# Mutations in a nanobody directed at a Gemella helix-turn-helix protein

A leucine in one of the target's helices lay at the heart of the modelled binding site, where side chains from both CDR2 and CDR3 of the nanobody met. The target was an HTH cro/C1-type domain-containing protein from Gemella, possibly represented here by a single domain. All structures and binding effects described below came from prediction rather than measurement.

Target sequence: MAPRNKHAKLQKRITDVCKANINFAILMGMSNVTLVKKLKDDGIWTTEEINKACKILQIPISEIPSYFF

Starting nanobody (VHH): QVQLQQSGGGLVQAGGSLRLSCAASGRTSRIYSIGWFRQAPGKEREFVGGIHLRVNIPTYADSVRGRFTISRDDAKATVYLQMNSLKPEDTAVYYCATLFTKPMGFEPEDYDIWGQGTQVTVSS

This is the structural model for those sequences.
């Protein structure tokens, strides 16, 4: 199977909606360093973080697996 | 010491448009974001949309996305909610509110100071 970037779709959505990682980090209430770590392939998102991110990025619940997993 | 003055509500036919205004006065420099909420009869107050004032990125509830737009006039310290393609289920009292304690909030309990409310009625 081809390697995948687990968060590539999420990164594109962040750019489309928030224009820059720093803007999304501000809206999430986290540092940019923390966000960069979460966007790596082994990045970990809590349920609470996923829910908040989906509200900010306007991601439907049904699409959560494609953005975060 | 922030006060919010709302205007712009009324009666409109389905498919029509209205623009609501939320003018802020007082010590506004500490506001993180302005949120719009609505409350239909017999229902709880629900999030409609909000905007973070430094990042300037709006968010919307799914039910209004594509139909409602948040904009600002910084010279007037006013946030607007442009409501297009209105439906009878949009009938509610609309409130704007300020958020001082965190960058974004999606629940009424997150918000601190509330406008007086304005009635929007959409007839079929």
């Amino acid at each position: 199977m081809a390697p995948r970037n687990k968060h590539a779709k999420l990164q594109k959505r962040i750019t489309d909606v928030c224009k820059a990682n720093i803007n999304f980090a501000i809206l999430m209430g986290m540092s940019n360093v923390t966000l960069v770590k979460k966007l790596k392939d082994d990045g970990i998102w809590t349920t609470e973080e996923i829910n908040k991110a989906c509200k900010i990025l306007q991601i439907p619940i049904s699409e959560i697996p494609s953005y975060f997993f | 010491q922030v006060q919010l003055q709302q205007s712009g509500g009324g009666l409109v036919q389905a498919g029509g448009s209205l623009r609501l205004s939320c003018a802020a006065s007082g010590r506004t420099s500490r506001i993180y974001s302005i949120g719009w909420f609505r409350q239909a009869p017999g229902k709880e107050r629900e999030f409609v949309g909000g905007i973070h004032l430094r990042v300037n990125i709006p968010t919307y509830a799914d039910s209004v996305r594509g139909r409602f737009t948040i904009s600002r006039d910084d010279a007037k310290a006013t946030v607007y909610l442009q409501m297009n393609s209105l439906k009878p289920e949009d009938t509610a009292v609309y409130y704007c509110a300020t958020l001082f304690t965190k960058p974004m909030g999606f629940e009424p309990e997150d918000y601190d100071i509330w406008g007086q409310g304005t009635q929007v009625t959409v007839s079929s």

Residues are numbered sequentially along each chain, without an antibody numbering scheme. The central leucine, target L27, was contacted by nanobody H52, V55 and I57 in CDR2 and by P103 and M104 in CDR3. Nanobody T59 and F106 lay against a second helical patch, at target K55 and I56, while framework residues Y60 and R65 reached target Q58 in a loop. Each design was made from the running best, initially the starting nanobody, and compared with it. Mutations always refer to the nanobody.

## 1. T59S+P108A

The T59S+P108A variant was predicted to be about as good a binder as the running best. In CDR2, T59 had rested against target I56, whereas serine, which keeps the hydroxyl but lacks the methyl group, only grazed target K55 and I56. CDR3 position 108 made no lasting contact as either proline or alanine. Neither mutation was retained.

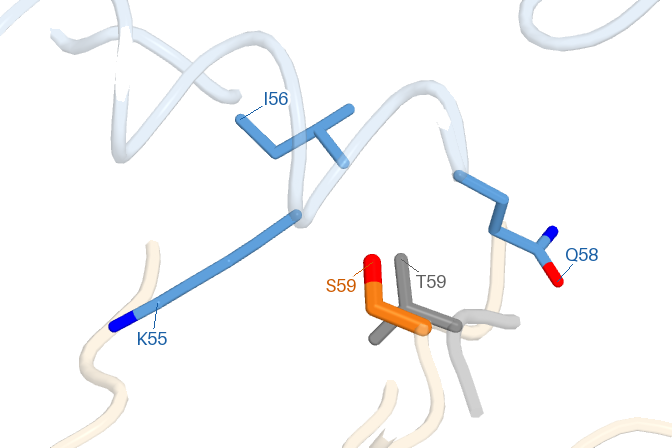
T59S beside target K55, I56 and Q58, with the old side chain in gray, the new one in orange and target residues in blue. In every panel, a dashed line is a polar contact in that particular model; the description keeps to bonds found in a majority of the models.

## 2. T59Y+F106R+E107D

The T59Y+F106R+E107D mutant was expected to bind far less avidly than the running best. No reliable complex emerged, so its contacts were unknown. Tyrosine added bulk near target I56, and aspartate shortened a CDR3 side chain that had only brushed target K55. Arginine replaced the ring lying on target K55 and I56, possibly bringing like charges together. The individual effects could not be separated.

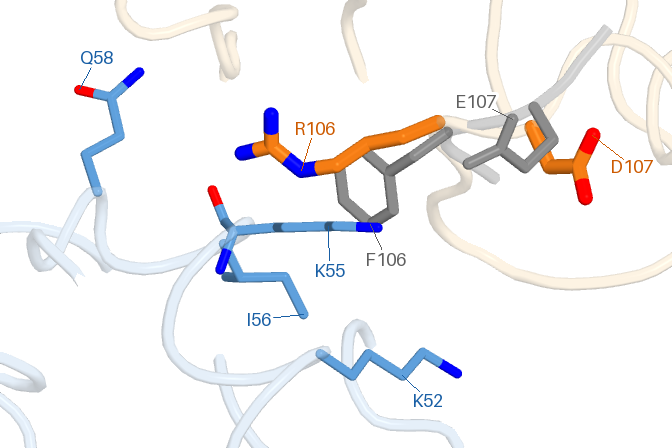
F106R and E107D near target K52, K55, I56 and Q58, with the variant laid onto the earlier design's pose.

## 3. V55I+P103G+F106L

In the prediction, V55I+P103G+F106L appeared to hurt binding. I55 preserved the valine's contacts with target N23, I26 and L27. G103 only skimmed target I26, L27 and G29, where proline had been seated, and L106 lay against target K52 and K55 instead of K55 and I56.

Elsewhere, nanobody I57 lost target N23, T59 gained target K55, and the M104 backbone formed hydrogen bonds to the target's L27 backbone and to its K52. The lost packing may have outweighed these gains, although no single mutation could be blamed.

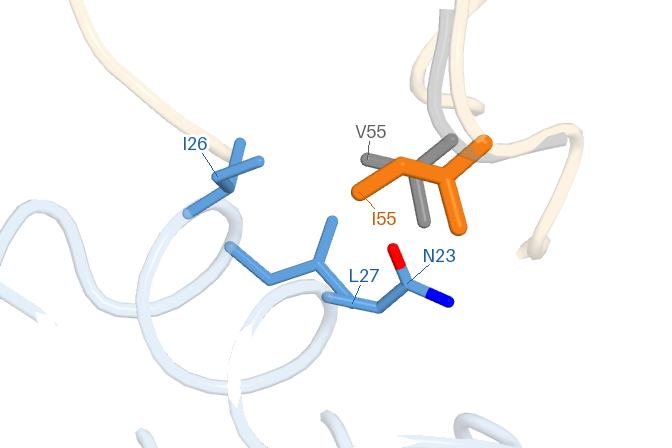
V55I beside target N23, I26 and L27.

## 4. I57L

The I57L variant was computed to be a worse binder than the running best. Isoleucine at this CDR2 position had spanned target C18, N23 and L27, but leucine kept only C18, and nanobody M104 also lost its packing against target L27. These isomers are similarly hydrophobic and differ in where they branch, which suggested that the site was sensitive to side-chain shape.

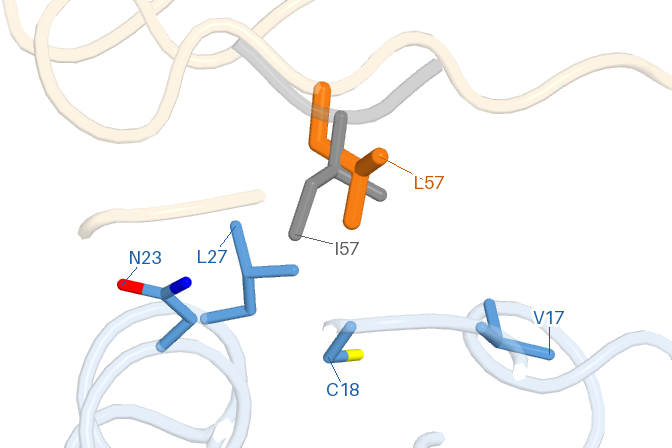
I57L beside target V17, C18, N23 and L27.

## 5. F106Y

The F106Y mutant was predicted to bind less avidly than the running best. Tyrosine remained against target K55 but gave up the phenylalanine's contact with target I56. The added hydroxyl may have been poorly accommodated on this patch, shifting the ring away from the nonpolar isoleucine.

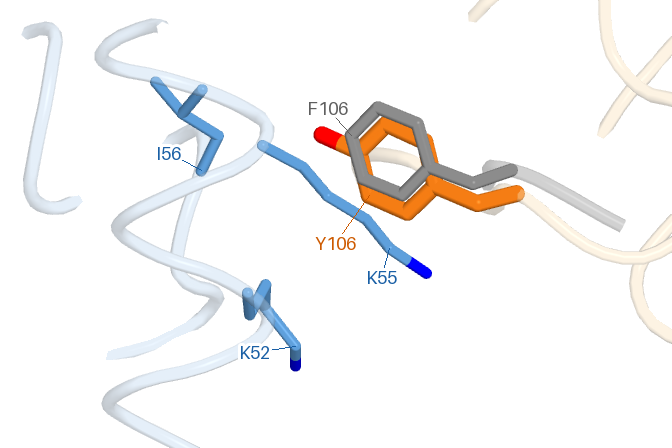
F106Y beside target K52, K55 and I56.

## 6. I57V+P103F

As modelled, I57V+P103F seemed to weaken binding. The shorter V57 held on to target L27 but no longer reached C18 or N23. F103 lay against target G29 alone, without the proline's contacts to I26 and L27.

The nanobody M104 backbone again hydrogen-bonded to target L27 and K52, and nanobody E107 formed a salt bridge with target K55. These polar gains apparently did not make up for the thinner packing, which both mutations may have contributed to.

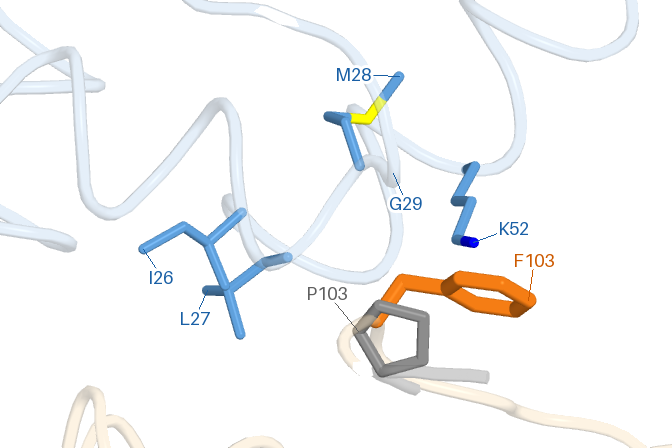
P103F beside target I26, L27, M28, G29 and K52.

## 7. H52R+I57S+F106Y

The H52R+I57S+F106Y variant was predicted to be a far worse binder than the running best, and it could not be placed on the target with confidence. Arginine put a long, charged side chain where histidine had met target I26 and L27, while serine removed most of the hydrocarbon at position 57. F106Y had been unfavorable alone, so the larger decline suggested an added cost from one or both CDR2 mutations.

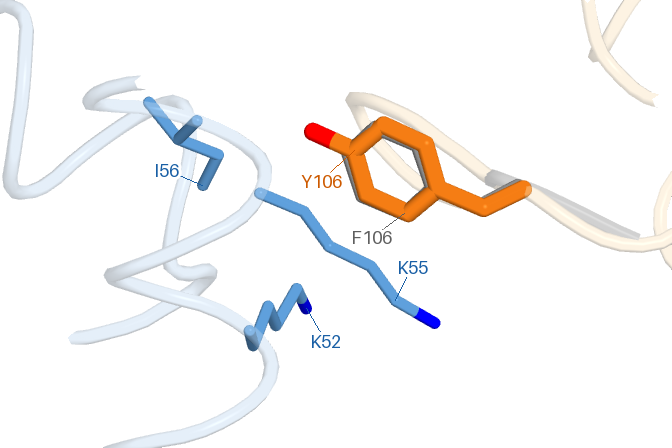
F106Y near target K52, K55 and I56, with the variant laid onto the earlier design's pose.

## 8. V55A+F106V+E107D

The V55A+F106V+E107D mutant was expected to bind much less avidly than the running best. Its position on the target was too uncertain to assign contacts. Every mutation shortened a side chain: position 55 had covered target N23, I26 and L27, position 106 had covered target K55 and I56, and position 107 had brushed that lysine. Thinning both patches at once was a plausible cause.

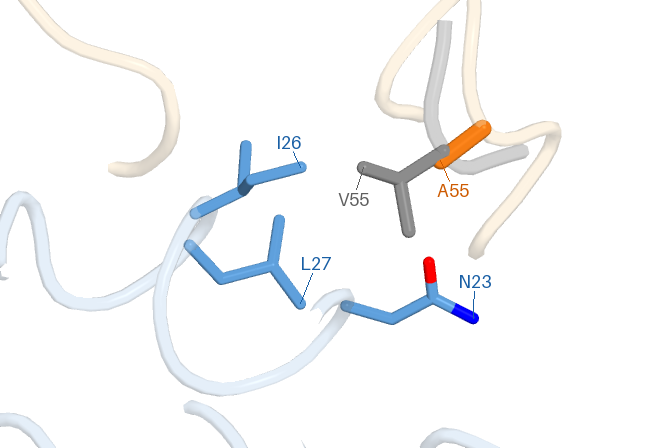
V55A near target N23, I26 and L27, with the variant laid onto the earlier design's pose.

## 9. T59S

T59S alone appeared neutral for predicted binding. As in design 1, the threonine's packing against target I56 gave way to a glancing contact with K55 and I56, implying that the methyl group contributed little. The starting nanobody remained the running best.

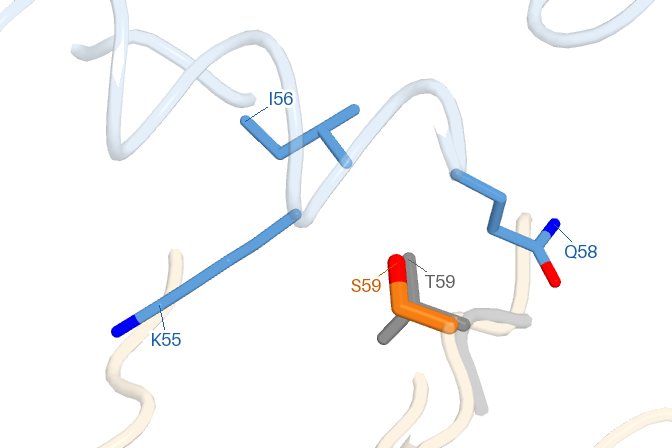
T59S beside target K55, I56 and Q58.

## 10. R54K+V55L

The R54K+V55L variant was computed to be roughly as good a binder as the running best. CDR2 position 54 stayed positively charged and had no persistent target contact with either residue. L55 covered target N23, I26 and L27 as valine had, suggesting room for a slightly larger aliphatic side chain. The pair was not carried forward.

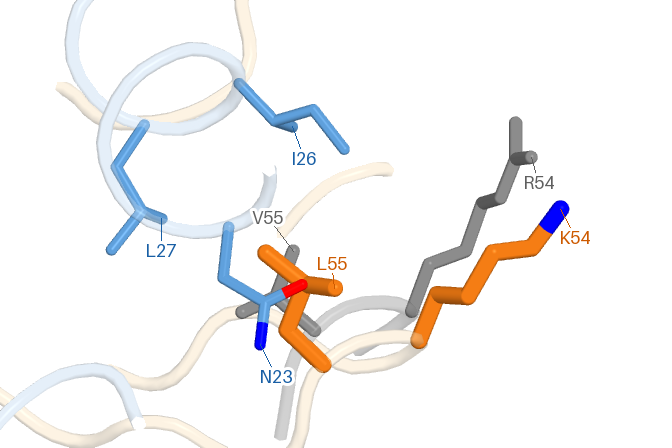
V55L and R54K, shown with target N23, I26 and L27.

## 11. H52K+I57M+E107D

The H52K+I57M+E107D mutant was predicted to bind far less avidly than the running best, and no dependable binding arrangement was found. Lysine introduced a charge where the histidine had faced the nonpolar target residues I26 and L27. Methionine replaced the branched I57 with a flexible chain, and aspartate shortened the reach toward target K55. Any of these could have contributed.

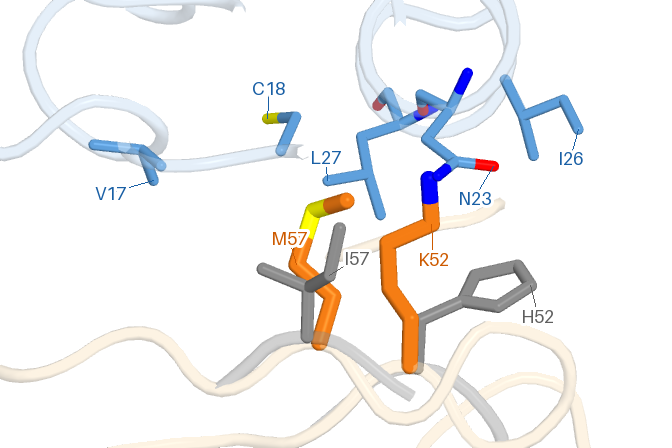
I57M and H52K near target V17, C18, N23, I26 and L27, with the variant laid onto the earlier design's pose.

## 12. V55M+I57N+F106W

In the prediction, V55M+I57N+F106W appeared to hurt binding severely. Without a trustworthy model of the complex, only the former contacts offered clues. Methionine lengthened one side chain beside target L27, asparagine made another polar, and tryptophan enlarged the ring on target K55 and I56. Both patches were probably disturbed, but the share of each mutation was unresolved.

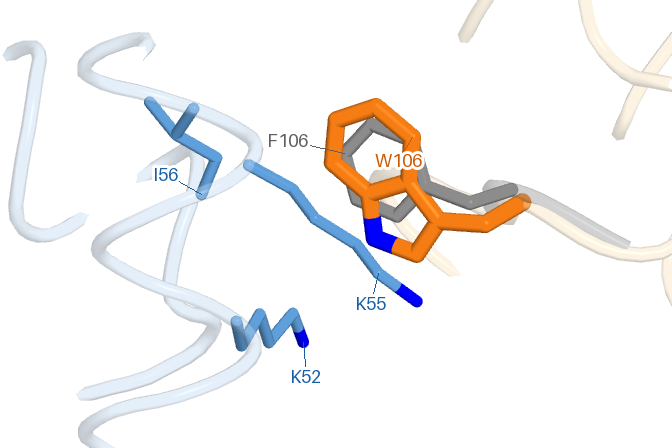
F106W near target K52, K55 and I56, with the variant laid onto the earlier design's pose.

## 13. P103A

The P103A variant was predicted to be a better binder than the running best. Alanine traded the proline's packing on target I26, L27 and G29 for light contact with those residues and with target M28 and K52. The backbone of the adjacent nanobody M104 gained hydrogen bonds to the target's L27 backbone and to its K52, and F106 also settled against target K52.

Removing the proline ring may have let CDR3 adopt this arrangement. The same hydrogen bonds had appeared with glycine and phenylalanine in designs 3 and 6, so they did not guarantee a gain. Those designs, however, also carried mutations at F106 or I57, which were left intact here. P103A was carried forward as the new running best.

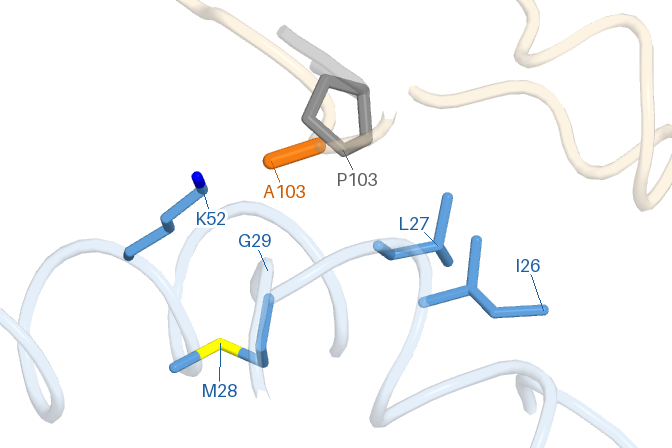
P103A beside target I26, L27, M28, G29 and K52.

## 14. I57Y

The I57Y mutant was expected to bind less avidly than the running best. Tyrosine kept target L27, reached target V17 and I56, and hydrogen-bonded to the I56 backbone, but it left target C18 and N23. As with leucine and valine, the isoleucine's combination of contacts was broken, and the new interactions apparently did not compensate.

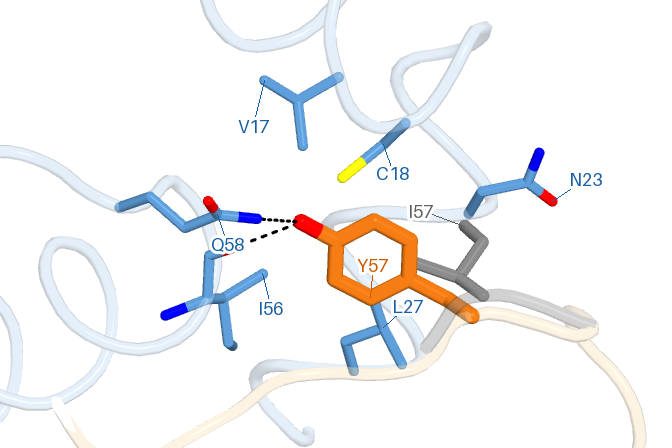
I57Y beside target V17, C18, N23, L27, I56 and Q58.

## 15. V55W

As modelled, V55W seemed to impair binding. Tryptophan still lay against target N23, I26 and L27, but nanobody I57 lost target N23 and L27, and R65 lost its packing on target Q58. In exchange, the nanobody P58 backbone hydrogen-bonded to target Q58 and M104 met target I56. The large ring probably shifted the nanobody at the expense of I57, a cost not seen with leucine.

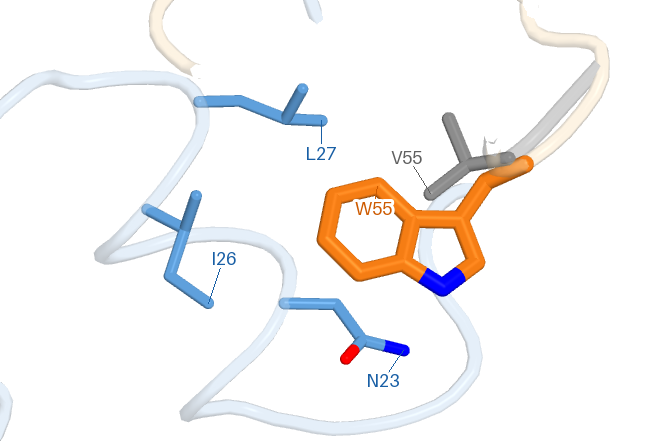
V55W beside target N23, I26 and L27, with the old binder laid onto the new pose.

## 16. T59S+T101S+K102R

The T59S+T101S+K102R variant was computed to be a better binder than the running best. S59 again only grazed target K55 and I56, and CDR3 position 101 had no stable contact before or after. R102 lay against target I26, which lysine had merely brushed, perhaps because the flat guanidinium group offered a broader surface.

Given the earlier neutrality of T59S, K102R was a plausible contributor, but it was not tested alone. All three mutations joined P103A in the running best.

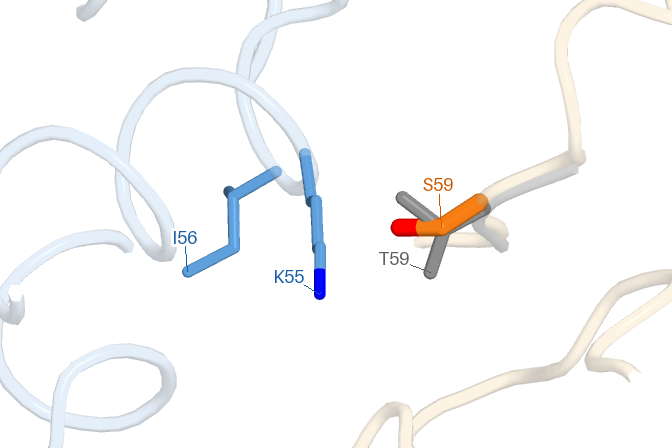
T59S beside target K55 and I56.

## 17. I34V+G105Q

The I34V+G105Q mutant was predicted to bind more avidly than the running best. CDR1 position 34 made no sustained target contact as isoleucine or valine. In CDR3, glutamine brushed target K52, whereas glycine had made no steady contact. So small a change in contacts did not explain the gain, and the effects of the mutations were not separated. Both were retained.

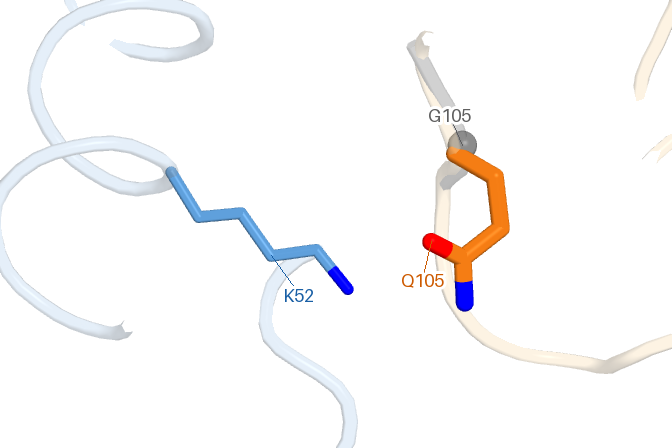
G105Q beside target K52.

## The resulting nanobody

Design 17 was the best overall. It carried I34V+T59S+T101S+K102R+P103A+G105Q and was predicted, with a confidently modelled interface, to bind far better than the starting nanobody.

Final sequence: QVQLQQSGGGLVQAGGSLRLSCAASGRTSRIYSVGWFRQAPGKEREFVGGIHLRVNIPSYADSVRGRFTISRDDAKATVYLQMNSLKPEDTAVYYCATLFSRAMQFEPEDYDIWGQGTQVTVSS

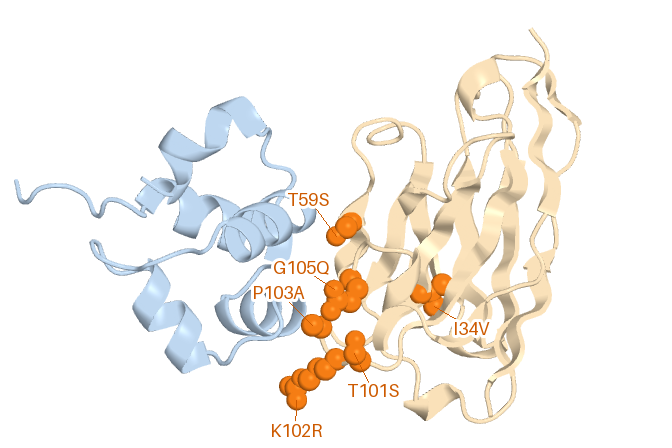
The whole final complex, with the target in pale blue, the nanobody in pale orange and side chains that differ from the start as orange spheres.

## What the predictions favored on this target

The predictions favored close, largely nonpolar packing around target L27, supplied by nanobody H52, V55, I57 and M104. Position 57 was best served by isoleucine, which also reached target C18 and N23. Position 55 suited a modest aliphatic side chain against target N23, I26 and L27, either valine or apparently leucine. Position 59 accepted serine or threonine.

In CDR3, alanine was favored over proline at position 103, with the M104 backbone hydrogen-bonded to target L27 and K52. Phenylalanine was preferred at position 106, on target K55 and I56. The final model also placed nanobody R102 against target I26, E107 in a salt bridge with target K55, and R65 in a hydrogen bond with target Q58, although none of these contributions was isolated.

The clearest mutations to avoid were I57L, I57Y, V55W and F106Y, each of which lowered predicted binding on its own. Positive charge at nanobody position 52 or 106, polar residues at 57 and E107D also warranted caution, though they occurred only in combinations. Overall, new polar contacts were associated with better predicted binding when I57 and F106 kept their packing.